# Antibody Fv changes against a YlxR domain protein

The starting design was an antibody Fv modelled against a YlxR domain-containing protein from Bacilli. A computational model predicted every structure and binding change described here, and none was measured. Numbering runs sequentially along each chain.

Target: MKKRKIPMRKSVVSGEMKPKKELVRITRSKEGEVALDPTGKLPGRGAYVDLDPAEVQKAWDKKILDRVLETKLSDEFYQELLDYVTHQKARKELFGDGK

Starting design: VH: EVQLVESGGGLVQPGGSLRLSCATSGYTFSDYEIHWMRQAPGKGLEWVAGIIVEDGKISHNQRFMDRFTISVDKSTSTAYMQMNSLRAEDTAVYYCARTGDGDSDDTGGNFVVWGQGTLVTVSS VL: DIQMTQSPSSLSASVGDRVTITCRASQDIKKFLNWYQQKPGKAPKLLIYYARYLDSGVPSRFSGSGSGTDYTLTISSLQPEDFATYYCQQEDIVSSTFGQGTKVEIK

Here is the predicted structure of the unmutated complex.
Amino acid sequence: MKKRKIPMRKSVVSGEMKPKKELVRITRSKEGEVALDPTGKLPGRGAYVDLDPAEVQKAWDKKILDRVLETKLSDEFYQELLDYVTHQKARKELFGDGK
Amino acid sequence: EVQLVESGGGLVQPGGSLRLSCATSGYTFSDYEIHWMRQAPGKGLEWVAGIIVEDGKISHNQRFMDRFTISVDKSTSTAYMQMNSLRAEDTAVYYCARTGDGDSDDTGGNFVVWGQGTLVTVSS
Amino acid sequence: DIQMTQSPSSLSASVGDRVTITCRASQDIKKFLNWYQQKPGKAPKLLIYYARYLDSGVPSRFSGSGSGTDYTLTISSLQPEDFATYYCQQEDIVSSTFGQGTKVEIK
């Protein structure tokens, strides 16, 4: 049996170590631009959040990403992140069911 | 290097059947989705179906779901599309594509890595 | 069923021109919209995902924008290698739809 090491990252919201595929990365570039980075390929300082709308809402309510990335994130960005995570969670649960 | 290679295309008569293969390499097959698209000569892209390899869950374009089925074989890291009751309008290049990029990221729904395509010609 | 309509179907442009292609969805797709470039005889290549983020290695002259039902791909200064057909694609939870394509030709 071959063991495959799954990359693990810490959620800045839950504090739990999770496989990267259960998280979404948010980056701040050297120029200060904040971006959703679902592929993990963007350069810059990164933070991982759970692919869970409740955890994203908690991050928004407490401005967790602002502290972690050391910059102010707009409500528009938090809404974008919430929409993204909601969609991705729905895909994992409903793909094949809705036709 | 991540690679997808389609095969199994060719000339077939109307009403016939054909099975396409998508051989994958260079990544962990179960971590990503595989989708099939087609492109008729001189026409645009059309999504046919997709499968979440880990779960085996499949979504279809309703236009094709009675004639085309997709599957995977995890042991050979290969996806398949079985096409039945073929018609002239099914003449197209058929592509497989993998979703997602980076280390096991599940971005789902965007098609990052494509094969080069396999031509299916349905002609009497 | 979500329909995607691209405008224009084709355009002619010169190297250095600013090119704008639009894509309209039949309903709100909440920025789940991707852009692809395709050259003759080749598979499509992802350019932009989630309306505005460039895929790795895509030149910065490409940009995406939009929300709701209206989305735009812009090439700020067209280069010789950019003559191609461009497709938008929406990614619904359980389905996917492409626009009909926009062919960008040399003037």

The light chain lay along a target helix, with light-chain K31, F32, Y50 and I93 covering the stretch from E80 to R91. Heavy-chain H35, I52, K57 and S59 surrounded target F95, while heavy-chain T107, in CDR-H3, rested on the target loop at P38 and T39. Heavy-chain E33, E54 and D101 formed salt bridges with target R91, K21 and K41, respectively.

Each candidate was compared with the parent sequence, meaning the best design up to that point.

## 1. Heavy-chain D105N

D105N yielded a binder predicted to grip the target more firmly than the parent sequence. The CDR-H3 aspartate had only grazed target K20, T39 and G40, whereas the asparagine packed against V24. A neutral amide is cheaper to bury than a carboxylate, which may explain the gain. Heavy-chain T28 also gained a hydrogen bond to target R4, and heavy-chain T107 lost one to Q88. The change was kept.

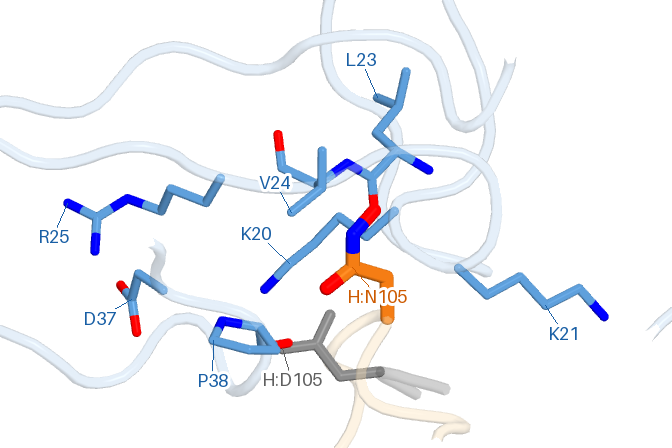
Heavy-chain D105N near target K20, L23 and V24, with the old side chain gray, the new one orange and target residues blue. In every panel, a dashed line is a polar contact in that particular model; the text goes by what most predictions agree on, which may be fewer bonds.

## 2. Heavy-chain D106N

Set against the parent sequence, the D106N variant was a stronger predicted binder. The aspartate had rested on target P38 and T39, but the asparagine found no stable partner, and heavy-chain T28 lost its bond to target R4. These contacts did not explain the improvement. The change was carried forward.

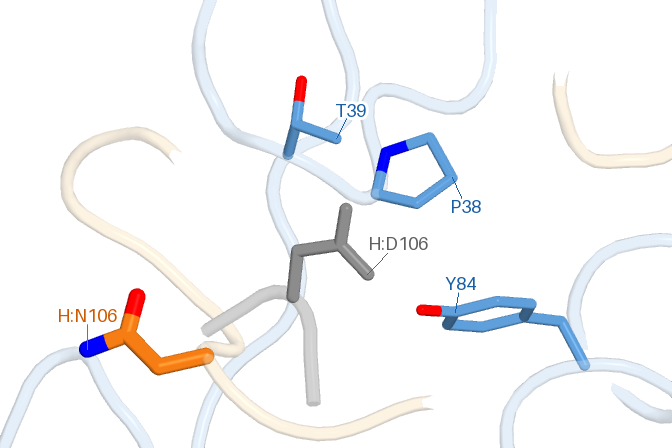
Heavy-chain D106N with target P38, T39 and Y84.

## 3. Heavy-chain N105Y

N105Y left predicted binding as it was. The tyrosine packed against target K20 and K21, which the asparagine by now only skimmed, and heavy-chain T28 touched target R4. The position apparently had room for a ring without rewarding it, and the asparagine stayed.

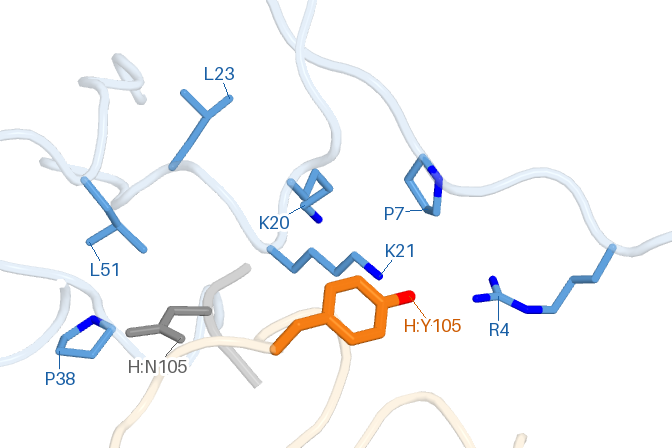
Heavy-chain N105Y with target K20, K21, L23 and P38.

## 4. Heavy-chain G50Y and light-chain R52L

The variant with heavy-chain G50Y and light-chain R52L bound far worse in the model. The tyrosine reached target L94 from a CDR-H2 site where glycine had been close to F95, and the leucine gave up the arginine's salt bridge to target E80. The heavy chain also lost its salt bridges to target K21 and K41, and its S59 came off F95. The bulky ring may have displaced the heavy chain, but the effects could not be separated. Both changes were dropped.

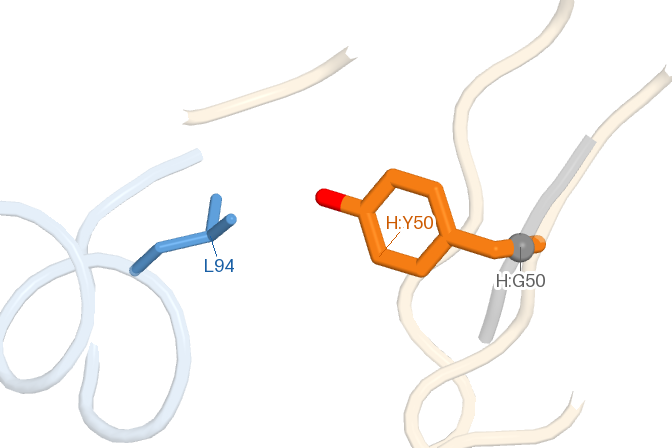
Heavy-chain G50Y beside target L94, with the old binder superposed on the new pose.

## 5. Heavy-chain I58M

For the I58M variant, predicted affinity held steady. The CDR-H2 isoleucine had brushed target F95 and G96, and the methionine formed a backbone-to-backbone hydrogen bond with G96. Such a bond needs no particular side chain, and the change was not kept.

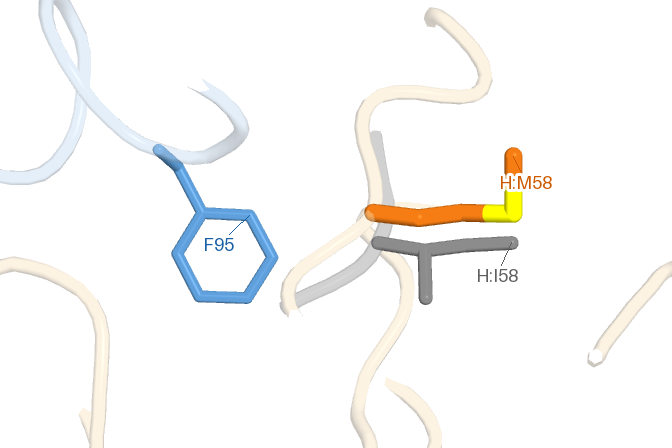
Heavy-chain I58M near target F95.

## 6. Heavy-chain D31E and light-chain Y53M

Heavy-chain D31E with light-chain Y53M gave a firmer predicted grip than the parent sequence. Heavy-chain position 31, in CDR-H1, stayed peripheral. In CDR-L2, the tyrosine had packed on target A35 and L36 and hydrogen-bonded to L36 and E80, whereas the methionine lay against L42. Its flexible, nonpolar side chain plausibly suited that leucine, though neither change was tested alone. Heavy-chain S104 also settled onto target T39. Both changes were kept.

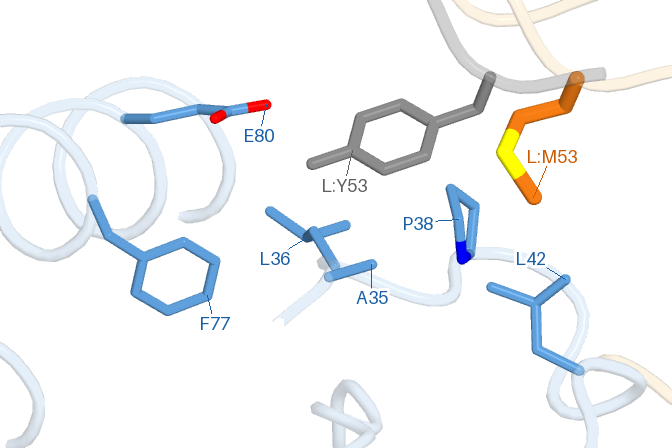
Light-chain Y53M among target A35, L36, L42 and E80.

## 7. Heavy-chain D103G and light-chain Y49Q

The variant combining heavy-chain D103G and light-chain Y49Q was predicted to be an equivalent binder. The glycine lost the aspartate's packing on target K41. The glutamine scarcely reached target P38 and T39, where the framework tyrosine had packed and made a hydrogen bond. Heavy-chain D101 also lost its salt bridge to target K41. These contacts appeared dispensable in this setting, but neither change was adopted.

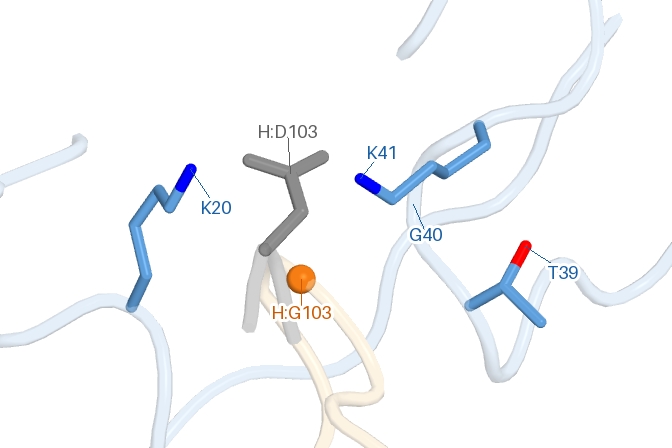
Heavy-chain D103G with target K20, T39, G40 and K41.

## 8. Heavy-chain S104G and light-chain R52K and E91I

Heavy-chain S104G with light-chain R52K and E91I strengthened predicted binding. The glycine gave up the serine's packing on target T39, and the lysine had no lasting contact where the arginine had made little. In CDR-L3, the isoleucine retained the glutamate's backbone hydrogen bond to target H87. No new contact accounted for the gain, although a more flexible CDR-H3 or one less charge beside the helix may have helped. All three changes were kept.

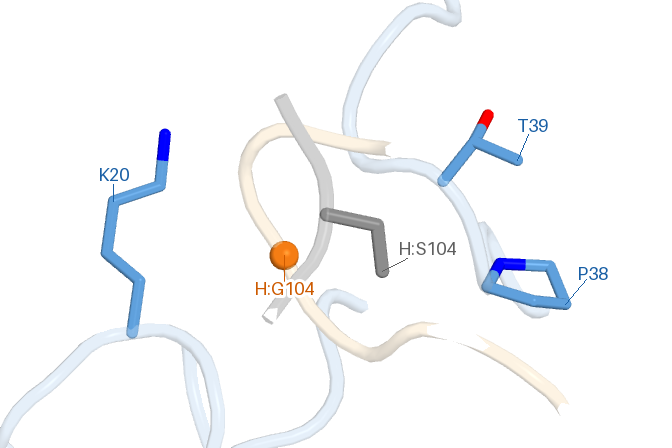
Heavy-chain S104G with target K20, P38 and T39.

## 9. Heavy-chain T107S, G109M and N110I

The variant carrying T107S, G109M and N110I was predicted to bind worse. The methionine packed on target R91 and F95, well beyond the glycine's light touch, while position 107 stayed marginal and position 110 had no steady partner. The light chain gained bonds to target E80, but light-chain K30 lost its salt bridge to D83, and heavy-chain S59 its hydrogen bond to G96. Replacing the glycine may have reshaped CDR-H3. None of the changes was retained.

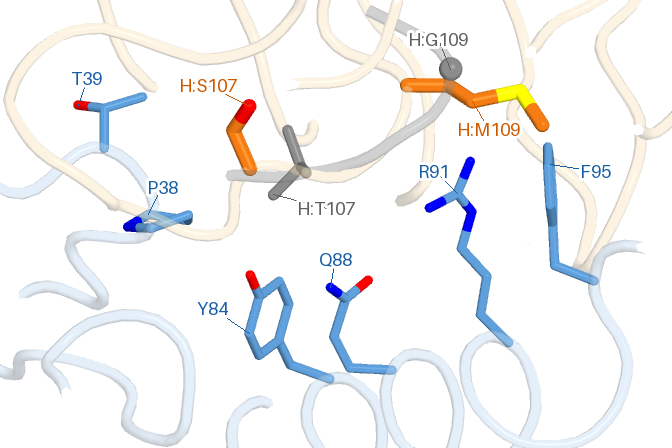
Heavy-chain T107S and G109M with target P38, T39, R91 and F95.

## 10. Heavy-chain D103V and N105S and light-chain K31F

With heavy-chain D103V and N105S and light-chain K31F, predicted affinity was about level. The valine replaced a salt bridge to target K20 with packing on K20 and L23 and a backbone bond to P38. The serine's backbone bonded to target Q88, which the asparagine had hardly reached. The CDR-L1 phenylalanine still packed on target E80, without the lysine's salt bridge. Gains and losses may have cancelled, and the parent sequence stood.

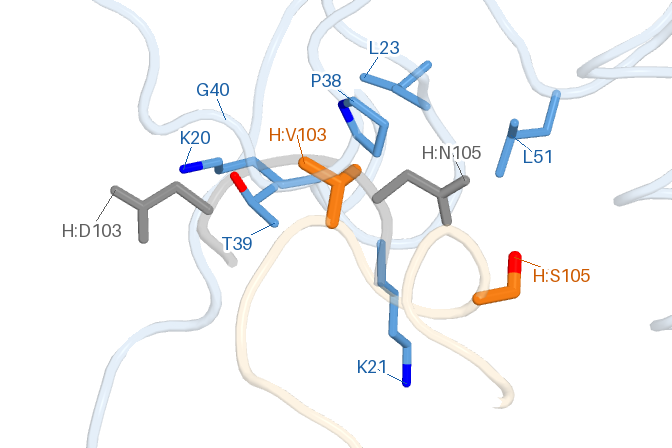
Heavy-chain D103V and N105S near target K20, L23 and P38, with the old binder superposed on the new pose.

## 11. Heavy-chain I58T

I58T yielded a binder expected to hold the target just as firmly. Like methionine earlier, threonine bonded through its backbone to target G96, while neighbouring heavy-chain S59 lost its bond to that residue. The side chain here seemed to matter little, and isoleucine stayed.

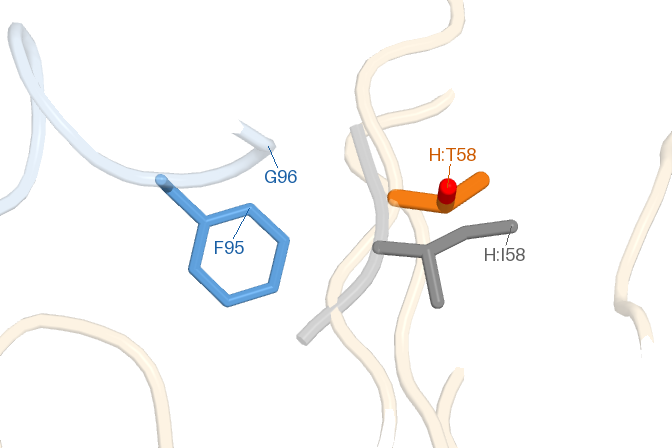
Heavy-chain I58T with target F95 and G96.

## 12. Heavy-chain E31D and T107L and light-chain K31F

The variant with heavy-chain E31D and T107L and light-chain K31F was a stronger predicted binder. Where the threonine had made only glancing contact, the leucine packed on target P38 and its backbone bonded to Q88. Heavy-chain N105 and N106 also engaged target T39 and P38, respectively. The phenylalanine again traded a salt bridge with target E80 for packing alone, and heavy-chain position 31 remained unengaged. Leucine against the nonpolar proline ring was a plausible contributor, though it was not isolated. All three changes were kept.

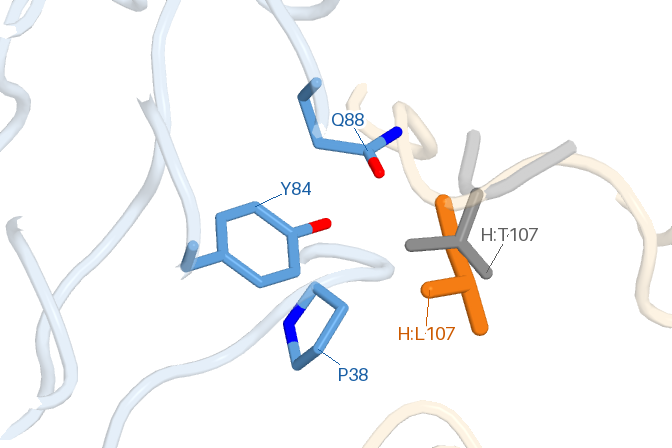
Heavy-chain T107L with target P38, Y84 and Q88.

## 13. Heavy-chain I58V and G104R and light-chain D92Y

Heavy-chain I58V and G104R with light-chain D92Y sharply weakened predicted binding. The arginine put a positive charge against target K20, which the glycine had only skirted, so repulsion was a likely factor. The tyrosine, unlike the aspartate, packed on and bonded to target H87, but light-chain I91 and I93 lost their hold there. The valine made the familiar backbone bond to target G96, and heavy-chain N106 lost its bond to P38. The changes were discarded.

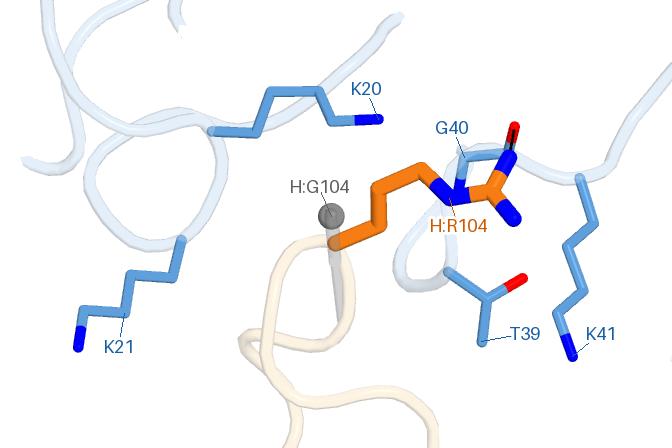
Heavy-chain G104R with target K20, K21, T39 and K41.

## 14. Heavy-chain G104S and light-chain F31K and I91E

The variant with heavy-chain G104S and light-chain F31K and I91E, all reversions, bound worse in the model. The lysine regained its salt bridge to target E80, the glutamate kept the backbone bond to H87, and the serine made little contact. Heavy-chain D101 recovered its salt bridge to target K41, but heavy-chain N106 and L107 lost their backbone bonds to P38 and Q88. The seating of CDR-H3 may have mattered more than the restored charge pairs. The parent sequence stood.

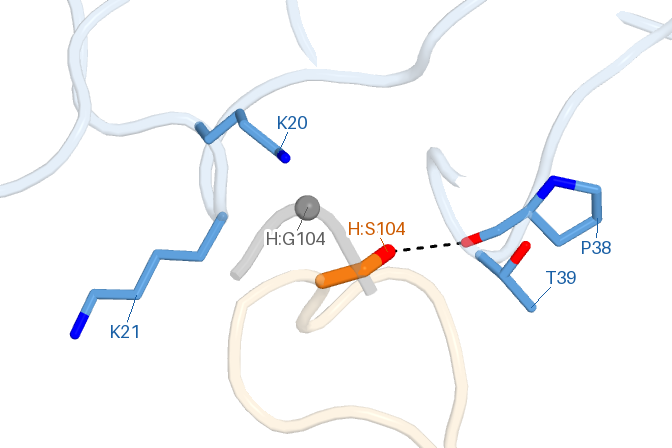
Heavy-chain G104S with target K20, K21, P38 and T39.

## 15. Heavy-chain K57M

For the K57M variant, predicted affinity was essentially unchanged. The methionine packed on target F95 as the CDR-H2 lysine had, and also reached G96. This suggested that the lysine contributed through its hydrocarbon stem more than its charge. The change was not kept.

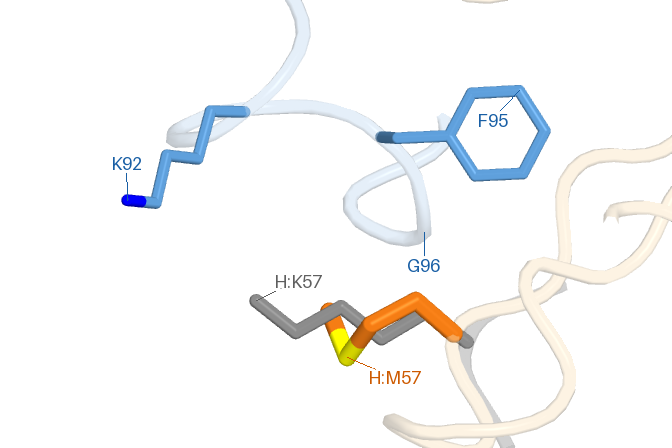
Heavy-chain K57M with target K92, F95 and G96.

## 16. Heavy-chain K57E and light-chain Y50R

Heavy-chain K57E with light-chain Y50R gave a much looser predicted grip. The glutamate still packed on target F95. The CDR-L2 arginine stayed on target Y84 and turned the tyrosine's hydrogen bond with E80 into a salt bridge, but lost P38. The heavy chain also lost contacts with target K21, P38 and T39. Removing the ring that spanned the target's loop and helix was a plausible cause, although the glutamate may have shared the blame. Both changes were dropped.

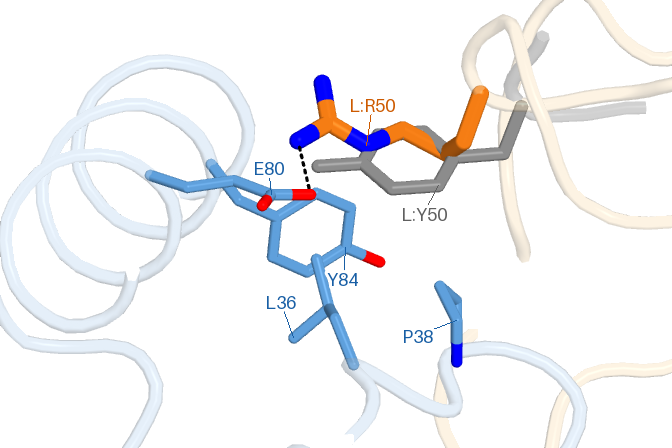
Light-chain Y50R with target L36, P38, E80 and Y84.

## 17. Heavy-chain G104V and N106D

The variant with G104V and N106D was modelled as an equivalent binder. The valine added packing on target T39, G40 and Y48. In the parent sequence, N106 had come to hydrogen-bond with target L23, P38, Y84 and Q88 and to pack on L51. The aspartate kept only the Q88 bond and paired with target K21, which heavy-chain E54 released. The new contacts may have offset the lost network, and neither change was kept.

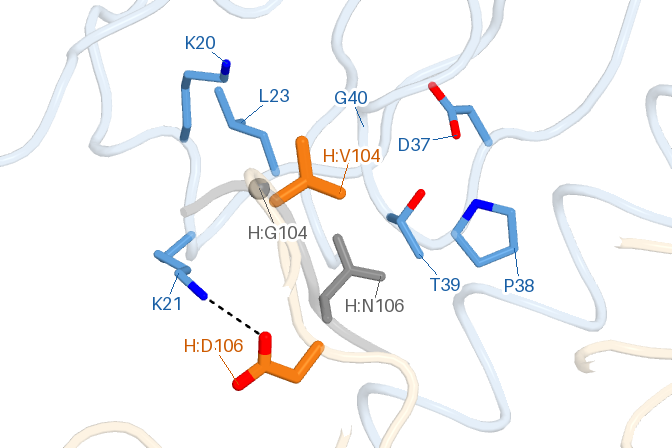
Heavy-chain G104V and N106D with target K21, L23, P38, T39 and G40.

## 18. Heavy-chain K57Q and G104L and light-chain M53Y

Heavy-chain K57Q and G104L with light-chain M53Y left predicted binding about the same. The glutamine preserved packing on target F95, and the tyrosine kept L42 while regaining its bond to the L36 backbone. The leucine packed broadly on target K20, R25, T39, G40 and Y48. Its acceptance hinted that the arginine tried at this position had been troubled by charge more than size. The changes were not adopted.

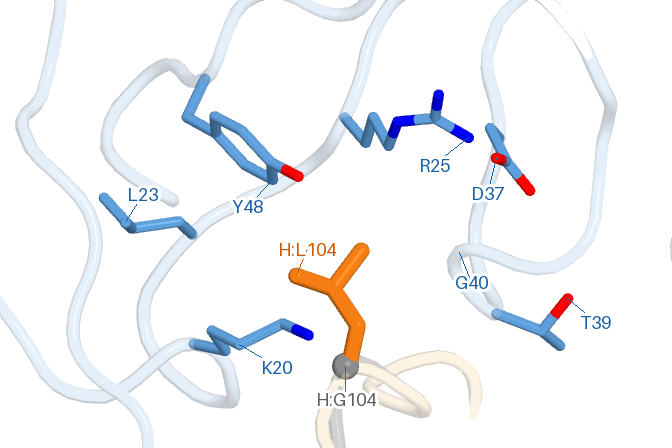
Heavy-chain G104L with target K20, R25, T39, G40 and Y48.

## What the predictions favored

Candidate 12 was the best overall, with a confidently modelled interface and far better predicted binding than the start. It carried heavy-chain S104G, D105N, D106N and T107L and light-chain K31F, R52K, Y53M and E91I.

Final design: VH: EVQLVESGGGLVQPGGSLRLSCATSGYTFSDYEIHWMRQAPGKGLEWVAGIIVEDGKISHNQRFMDRFTISVDKSTSTAYMQMNSLRAEDTAVYYCARTGDGDGNNLGGNFVVWGQGTLVTVSS VL: DIQMTQSPSSLSASVGDRVTITCRASQDIKFFLNWYQQKPGKAPKLLIYYAKMLDSGVPSRFSGSGSGTDYTLTISSLQPEDFATYYCQQIDIVSSTFGQGTKVEIK

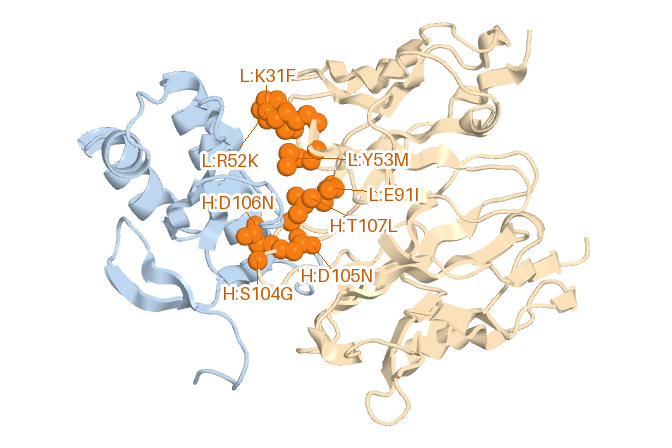
The final complex, with the target pale blue, the binder pale orange and side chains that differ from the start as orange spheres.

Along the target helix from E80 to L94, the predictions favored aromatic residues at light-chain 31, 32 and 50 and aliphatic ones at light-chain 91, 93 and 94. Target F95 was covered by heavy-chain I52, S59 and a long side chain at 57, where lysine, methionine or glutamine served. Salt bridges remained from heavy-chain E33, E54 and D103 to target R91, K21 and K20, and from light-chain K30 to D83.

Around target P38, the predictions favored an uncharged CDR-H3 tip, with glycine or an aliphatic residue at heavy-chain 104, asparagines at 105 and 106, and leucine at 107. Only the asparagines showed their benefit as single changes.

The changes to avoid, all seen only in combinations, were a positive charge beside target K20, bulk at heavy-chain G50 or G109, and replacement of light-chain Y50 or crowding of target H87. Extra salt bridges and packing did not reliably help, and the predictions generally favored keeping CDR-H3 seated between target P38 and Q88.